# Fitting a minibinder to a DUF6876 domain

How can a small helical protein grip a surface where oily and acidic side chains sit together? It has to cover the hydrophobic groups while leaving the charged and polar ones with partners or access to water. That is the problem posed by this site on a DUF6876 domain-containing protein from Acetobacter orientalis. All structures and binding outcomes here are computed predictions, not assay measurements.

Target sequence: MIKLNELAQYTGSEHFYLYNGNLVLTDGIRYLMDNGCAWLIDIIVSVRGLPAIQAEDFEAWTLTVDLETHTAKVIATDGDKGDGAVTLYRQNIEYTDCPVKELKLYVSREGHRKTIMLNSEY

Starting binder, 87 residues: MERIRRKIEGKFPEAPELSREHLREVLREARKILEEGFELEEAFDLALKYYPGFAESIAQAKNEERARKFVRSAAKILVEIYERYLQ

Structure prediction before any mutation:
Amino acid sequence: MIKLNELAQYTGSEHFYLYNGNLVLTDGIRYLMDNGCAWLIDIIVSVRGLPAIQAEDFEAWTLTVDLETHTAKVIATDGDKGDGAVTLYRQNIEYTDCPVKELKLYVSREGHRKTIMLNSEY
Amino acid sequence: MERIRRKIEGKFPEAPELSREHLREVLREARKILEEGFELEEAFDLALKYYPGFAESIAQAKNEERARKFVRSAAKILVEIYERYLQ
Repeated sequence: MIKLNELAQYTGSEHFYLYNGNLVLTDGIRYLMDNGCAWLIDIIVSVRGLPAIQAEDFEAWTLTVDLETHTAKVIATDGDKGDGAVTLYRQNIEYTDCPVKELKLYVSREGHRKTIMLNSEY
Repeated sequence: MERIRRKIEGKFPEAPELSREHLREVLREARKILEEGFELEEAFDLALKYYPGFAESIAQAKNEERARKFVRSAAKILVEIYERYLQ
């Protein structure tokens, strides 16, 4: 189960984990996957083929959870390049046990791969 | 749930690279889950093959009822992603 005080401790990453040929995970993302939010990483994997996402070197992902209904929404943007953030992908989520109201992730190109990380690890 | 949890125990998941044909199979199976229902262990085995992060989340579900809700939610997500991109 994700705990906010434990999540806050991920301010950088000591280790990096290859998830597939194009995506690398941080310690903070490993924590999410070990604690009930691995599904979110596979959403990020599933949209890698979208041209709008392939064009970006940086993605800002926000998961917003309604803890009373167990529903959520995830939004990926380009992170605001001066004219406001452009939405790259949006998904309504009909069921999640995620215990926190919000998760913010970044996906950033580093060489020929992209690294998924917590916003606090950037 | 114990059988499902044992299948994933002790391994860090690695996501496979999926061909376009595999994605069409995933879309067909996700539609079946939503329209016809499913056996939980069969849905888990499919997820383990193609979407190990979804499989991990199924295994971590509090109980069978929650796991089934998650499977339906995940199936709908995959249909919505792939219906528009596999045409």

Initially, the binder's helix 4 lies against the target's W39 and D42, its helix 5 runs from target Y95 to L50, and a loop reaches target Y19. Each variant is built on, and compared with, the best design so far. All substitutions are in the binder.

## P52E

Should P52E be adopted, the target is predicted to be held far more weakly. P52, in helix 4, only grazes target Y19 and D42, yet with glutamate the binder has no reliable modelled placement. Proline may brace the local backbone, and an acid may also be unwelcome near D42. P52 stays.

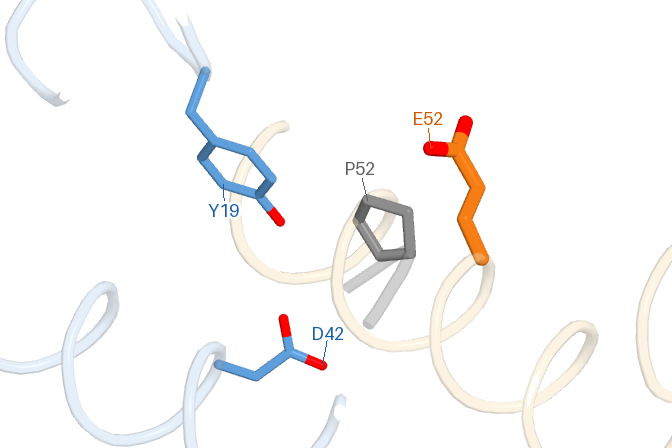
P52E beside target Y19 and D42, with the old side chain in gray, the new in orange and target residues in blue. These views use one predicted model apiece and draw its polar contacts as dashes; only those that persist from model to model count as bonds in the text.

## E14P/K49R

The predicted outcome of E14P/K49R is a more stable complex. Loop residue E14 hardly reaches target Y19, whereas proline rests against it. Position 49, in helix 3, makes no lasting contact either way. Binder E17 gains a backbone hydrogen bond to target N20, although F12 leaves target R30 and the bonding of A15 and G53 to target Y19 recedes. Proline may stiffen the loop, but its effect is not isolated. Both substitutions are carried forward.

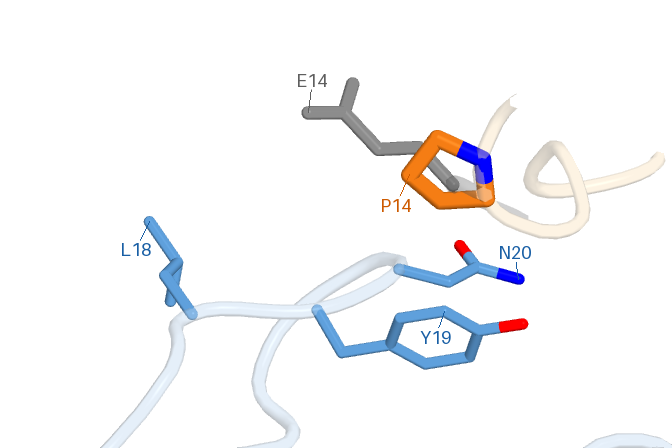
E14P with target L18, Y19 and N20.

## E17Q/G53Y/Y85Q

If E17Q/G53Y/Y85Q is engineered in, the target is expected to find a much looser partner. No trustworthy pose emerges. Previously, E17 and G53 made backbone hydrogen bonds to target N20 and D42, respectively, and Y85 in helix 5 covered target G49 and L50. Crowding where glycine brought helix 4 close is plausible, though any of the changes could contribute. None is kept.

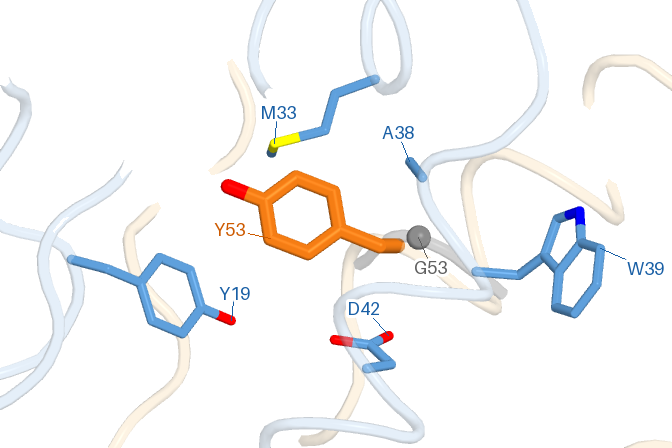
G53Y among target Y19, M33, A38, W39 and D42.

## P52K/E56P

With P52K/E56P adopted, the predicted hold on the target is far weaker. Both helix 4 positions lose their light contacts, P52 with target Y19 and D42, and E56 with target M33 and A38. Binder F54 also lets go of target D42. Removing one proline and inserting another further along may distort the helix. The pair is discarded.

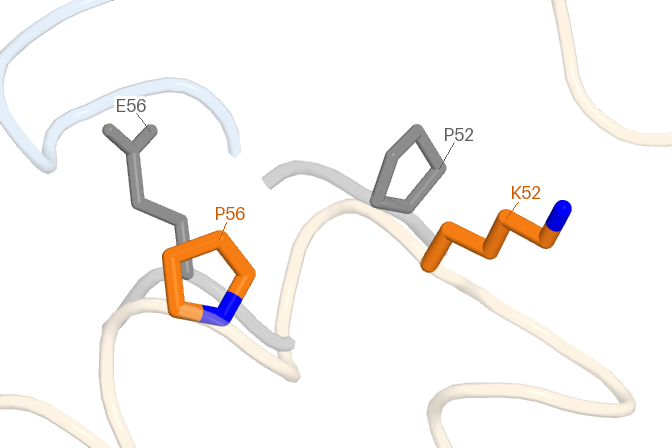
E56P and P52K, with the old binder laid onto the new pose.

## P52F/K69I/L78I

P52F/K69I/L78I is predicted to destabilize the complex severely, leaving no dependable pose. In helix 5, K69 had rested on target Y95 and L78 had brushed target S46. Acidic, basic and aromatic replacements for P52 have now all accompanied large setbacks, suggesting a need for proline's shape, though only P52E was tested alone. These substitutions are dropped.

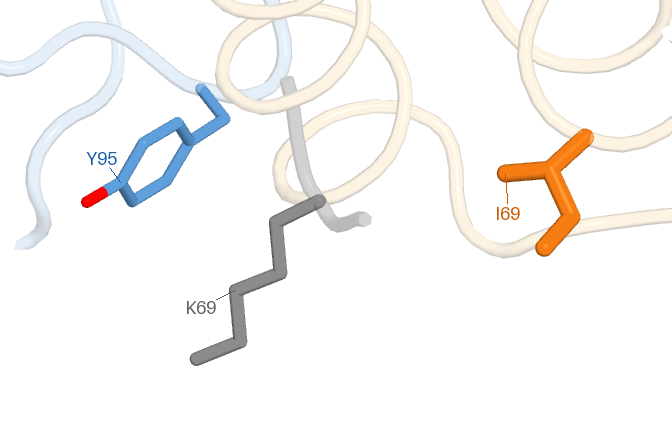
K69I near target Y95, with the variant laid onto the earlier design's pose.

## Y51R

If Y51R is introduced, the target should find a tighter partner, according to the prediction. Tyrosine, in the loop before helix 4, lies against target D42. Arginine keeps that contact and adds a hydrogen bond to target S46, while binder E17 switches its bonding from target N20 to N22. A long, positive hydrogen-bond donor plausibly suits this acidic, polar patch. Y51R is carried forward.

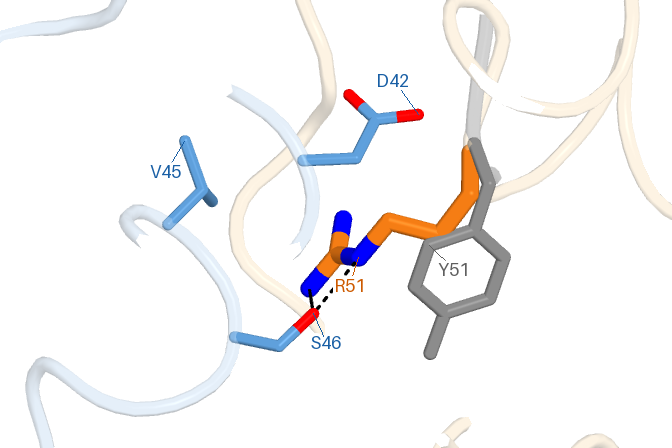
Y51R beside target D42, V45 and S46.

## R84Y

Should R84Y be adopted, the modelled hold is about equally tight. R84 in helix 5 leans on target L50, and tyrosine covers both L50 and the target's P51. The wider contact brings no clear benefit, so R84 stays.

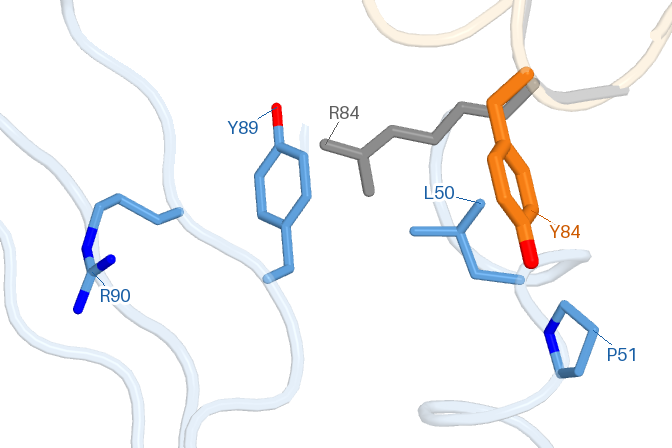
R84Y with target L50, P51, Y89 and R90.

## I77L/I81F/Y85P

The computed outcome of I77L/I81F/Y85P is a greatly destabilized complex. Along helix 5, leucine 77 keeps target I43 and Q91 but loses I93, and phenylalanine 81 keeps target S46 and Y89 but loses V47. Proline 85 gives up tyrosine's packing and hydrogen bonds around target S46, G49 and L50. The isoleucines may fit this surface better, and proline may disturb the helix, but these effects cannot be separated. All are set aside.

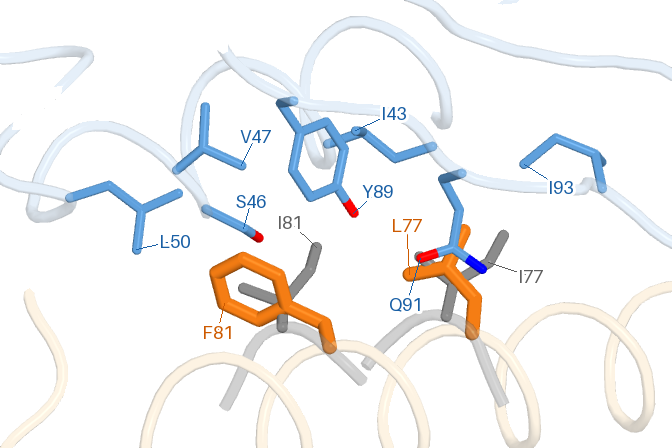
I77L and I81F against target I43, S46, V47, L50, Y89, Q91 and I93.

## F70Y

If F70Y is built in, the target is predicted to find an essentially unchanged partner. F70 in helix 5 contacts target W39 and Y95. Tyrosine keeps Y95, reaches target T96 and hydrogen-bonds to target D97, but leaves W39. Polar gains seem to offset lost aromatic packing. F70 stays.

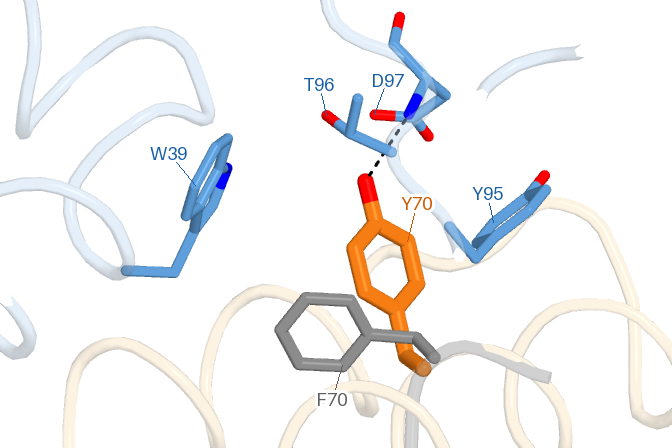
F70Y among target W39, Y95, T96 and D97.

## F12Y/E56R/N63S

Should F12Y/E56R/N63S be adopted, the target is expected to be held more tightly. F12 had no persistent contact, but tyrosine lies against target R30 and D34 and hydrogen-bonds to D34. R56 settles onto target M33 and A38, which glutamate only skimmed, and puts positive charge near an acidic region. Loop position 63 stays off the interface. Binder A15 and G53 recover their earlier backbone bonds to target Y19, although P14 no longer packs there. Credit belongs to the set, which is carried forward.

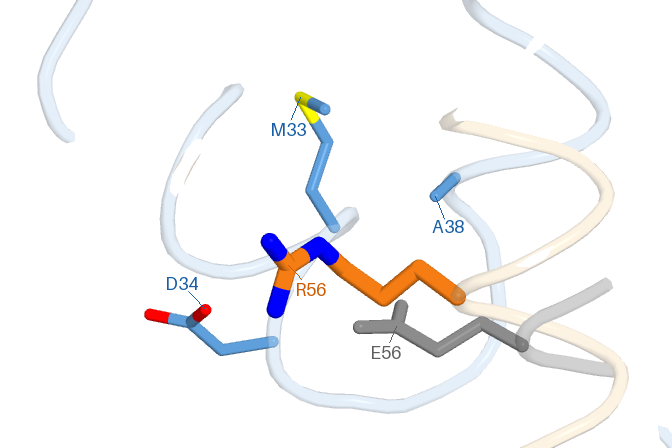
E56R beside target M33, D34 and A38.

## G53N/R66I

The predicted effect of G53N/R66I is strong destabilization. Asparagine hydrogen-bonds to target Y19 and presses against A38 and D42, but glycine's backbone bonds to Y19 and D42 disappear. Isoleucine 66, in helix 5, keeps arginine's contact with target Y95 and adds D97. Binder A15 and E17 lose their bonds to target Y19 and N22. As with G53Y, a side chain at 53 may be intrusive, though neither was tested alone. Both substitutions are dropped.

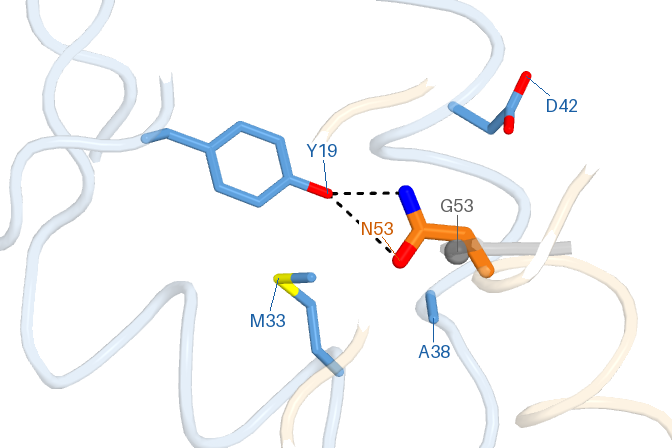
G53N with target Y19, M33, A38 and D42.

## Y12N/S73K

If Y12N/S73K is engineered in, the predicted partnership is much looser, with no reliable pose. Asparagine may be too short to reproduce Y12's contacts with target R30 and D34. Lysine may be too large for the spot where S73, in helix 5, bonds to the backbone of target E94 and Y95. Neither is kept.

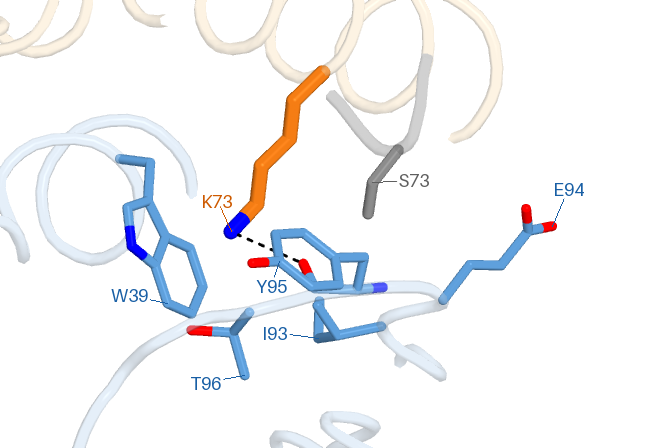
S73K near target W39, I93, E94, Y95 and T96.

## Y12E

With Y12E adopted, the modelled hold is weaker. Glutamate loses tyrosine's contacts with target R30 and D34, and the backbone bonds from binder A15 and G53 to target Y19 go too. Binder R56 forms a salt bridge with D34, evidently not enough to compensate. This lone substitution suggests that tyrosine's ring and hydroxyl help anchor the loop, whereas D34 may repel an acid. Y12 stays.

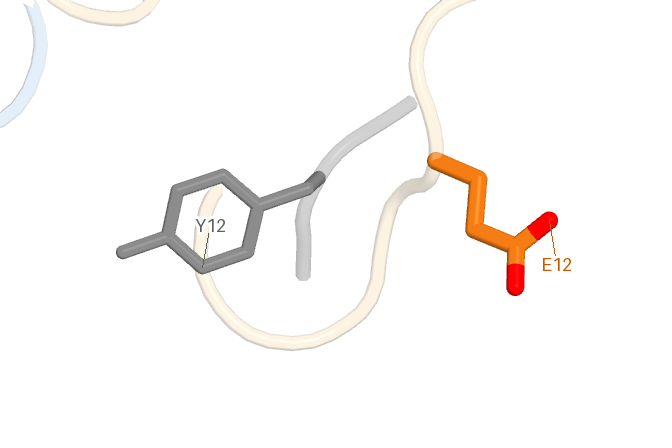
Y12E, with the old binder laid onto the new pose.

## Y82L/Y85R

Y82L/Y85R is predicted to leave the complex about as stable. In helix 5, leucine gives up Y82's hydrogen bond and packing with target S46. Arginine keeps much of Y85's role, covering target G49 and L50 and bonding to the S46 backbone. Binder R51 now also rests on S46, perhaps compensating. Both tyrosines are retained.

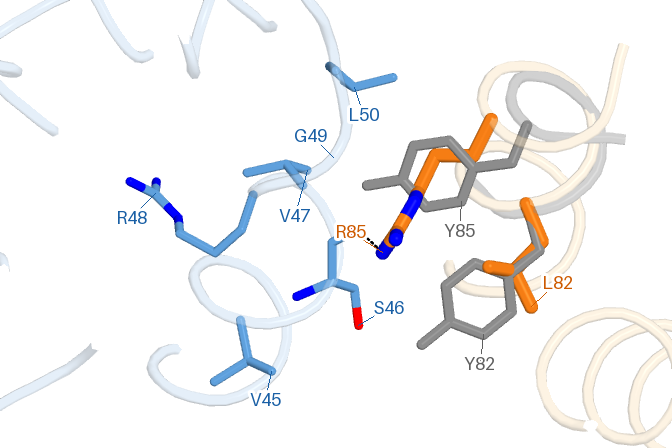
Y85R and Y82L along target residues V45 to L50.

## R51E/L78K

If R51E/L78K is introduced, the target is expected to find a looser partner. Glutamate only skims target D42 and S46, losing arginine's bond to S46 and its packing on D42 and V45. Lysine loses L78's faint contact with target S46. Repulsion from D42 would fit the earlier gain from Y51R, although L78K may contribute. The pair is discarded.

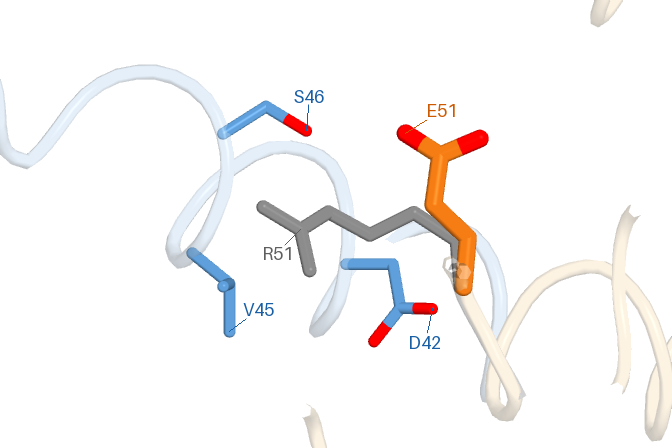
R51E beside target D42, V45 and S46.

## R84I

Should R84I be adopted, the predicted hold is much the same. Isoleucine scarcely reaches target L50, on which arginine rested. Since both more contact (R84Y) and less make little difference, this position appears tolerant. R84 stays.

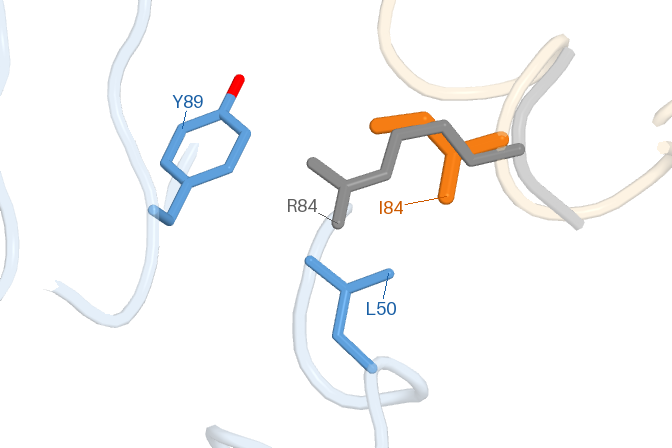
R84I near target L50 and Y89.

## The resulting design

The best design overall carries F12Y/E14P/K49R/Y51R/E56R/N63S. It is predicted to bind far better than the starting binder, with a confidently modelled interface.

Final sequence: MERIRRKIEGKYPPAPELSREHLREVLREARKILEEGFELEEAFDLALRYRPGFARSIAQAKSEERARKFVRSAAKILVEIYERYLQ

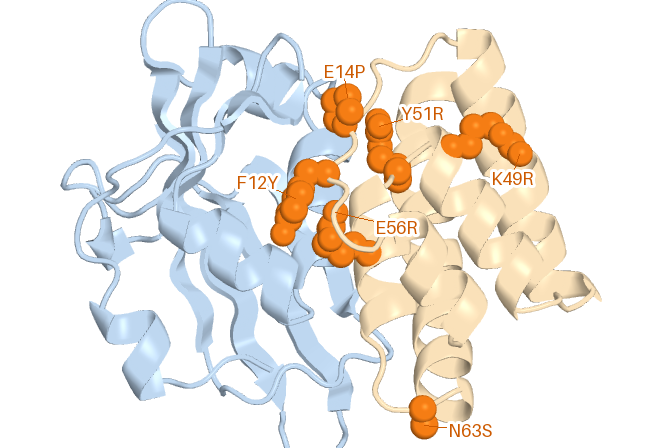
The final complex, with the target pale blue, the binder pale orange and side chains that differ from the start as orange spheres.

## What this target wants from a binder

The predictions favor a hydrophobic center bordered by hydrogen-bonding groups. Binder F54 and F70 cover target W39, while I77 and I81 fit against target I43, I93, V47 and Y89. Around them, binder S57, Q60 and S73 bond to the target backbone, and K76 pairs with target E94. Several of these were never varied, so their importance is inferred from contacts.

Near target D34 and D42, the predictions favor tyrosine at binder position 12 and arginine at 51, with arginine at 56 supported only as part of a set. They also favor keeping P52 and the close backbone approach of G53. Position 84 is permissive, position 70 accepts tyrosine, and Y82L/Y85R is tolerated.

The changes to avoid are acids at binder positions 12, 51 and 52 and, on evidence from combined substitutions, added bulk at 53 or 73 and new prolines within the contacting helices.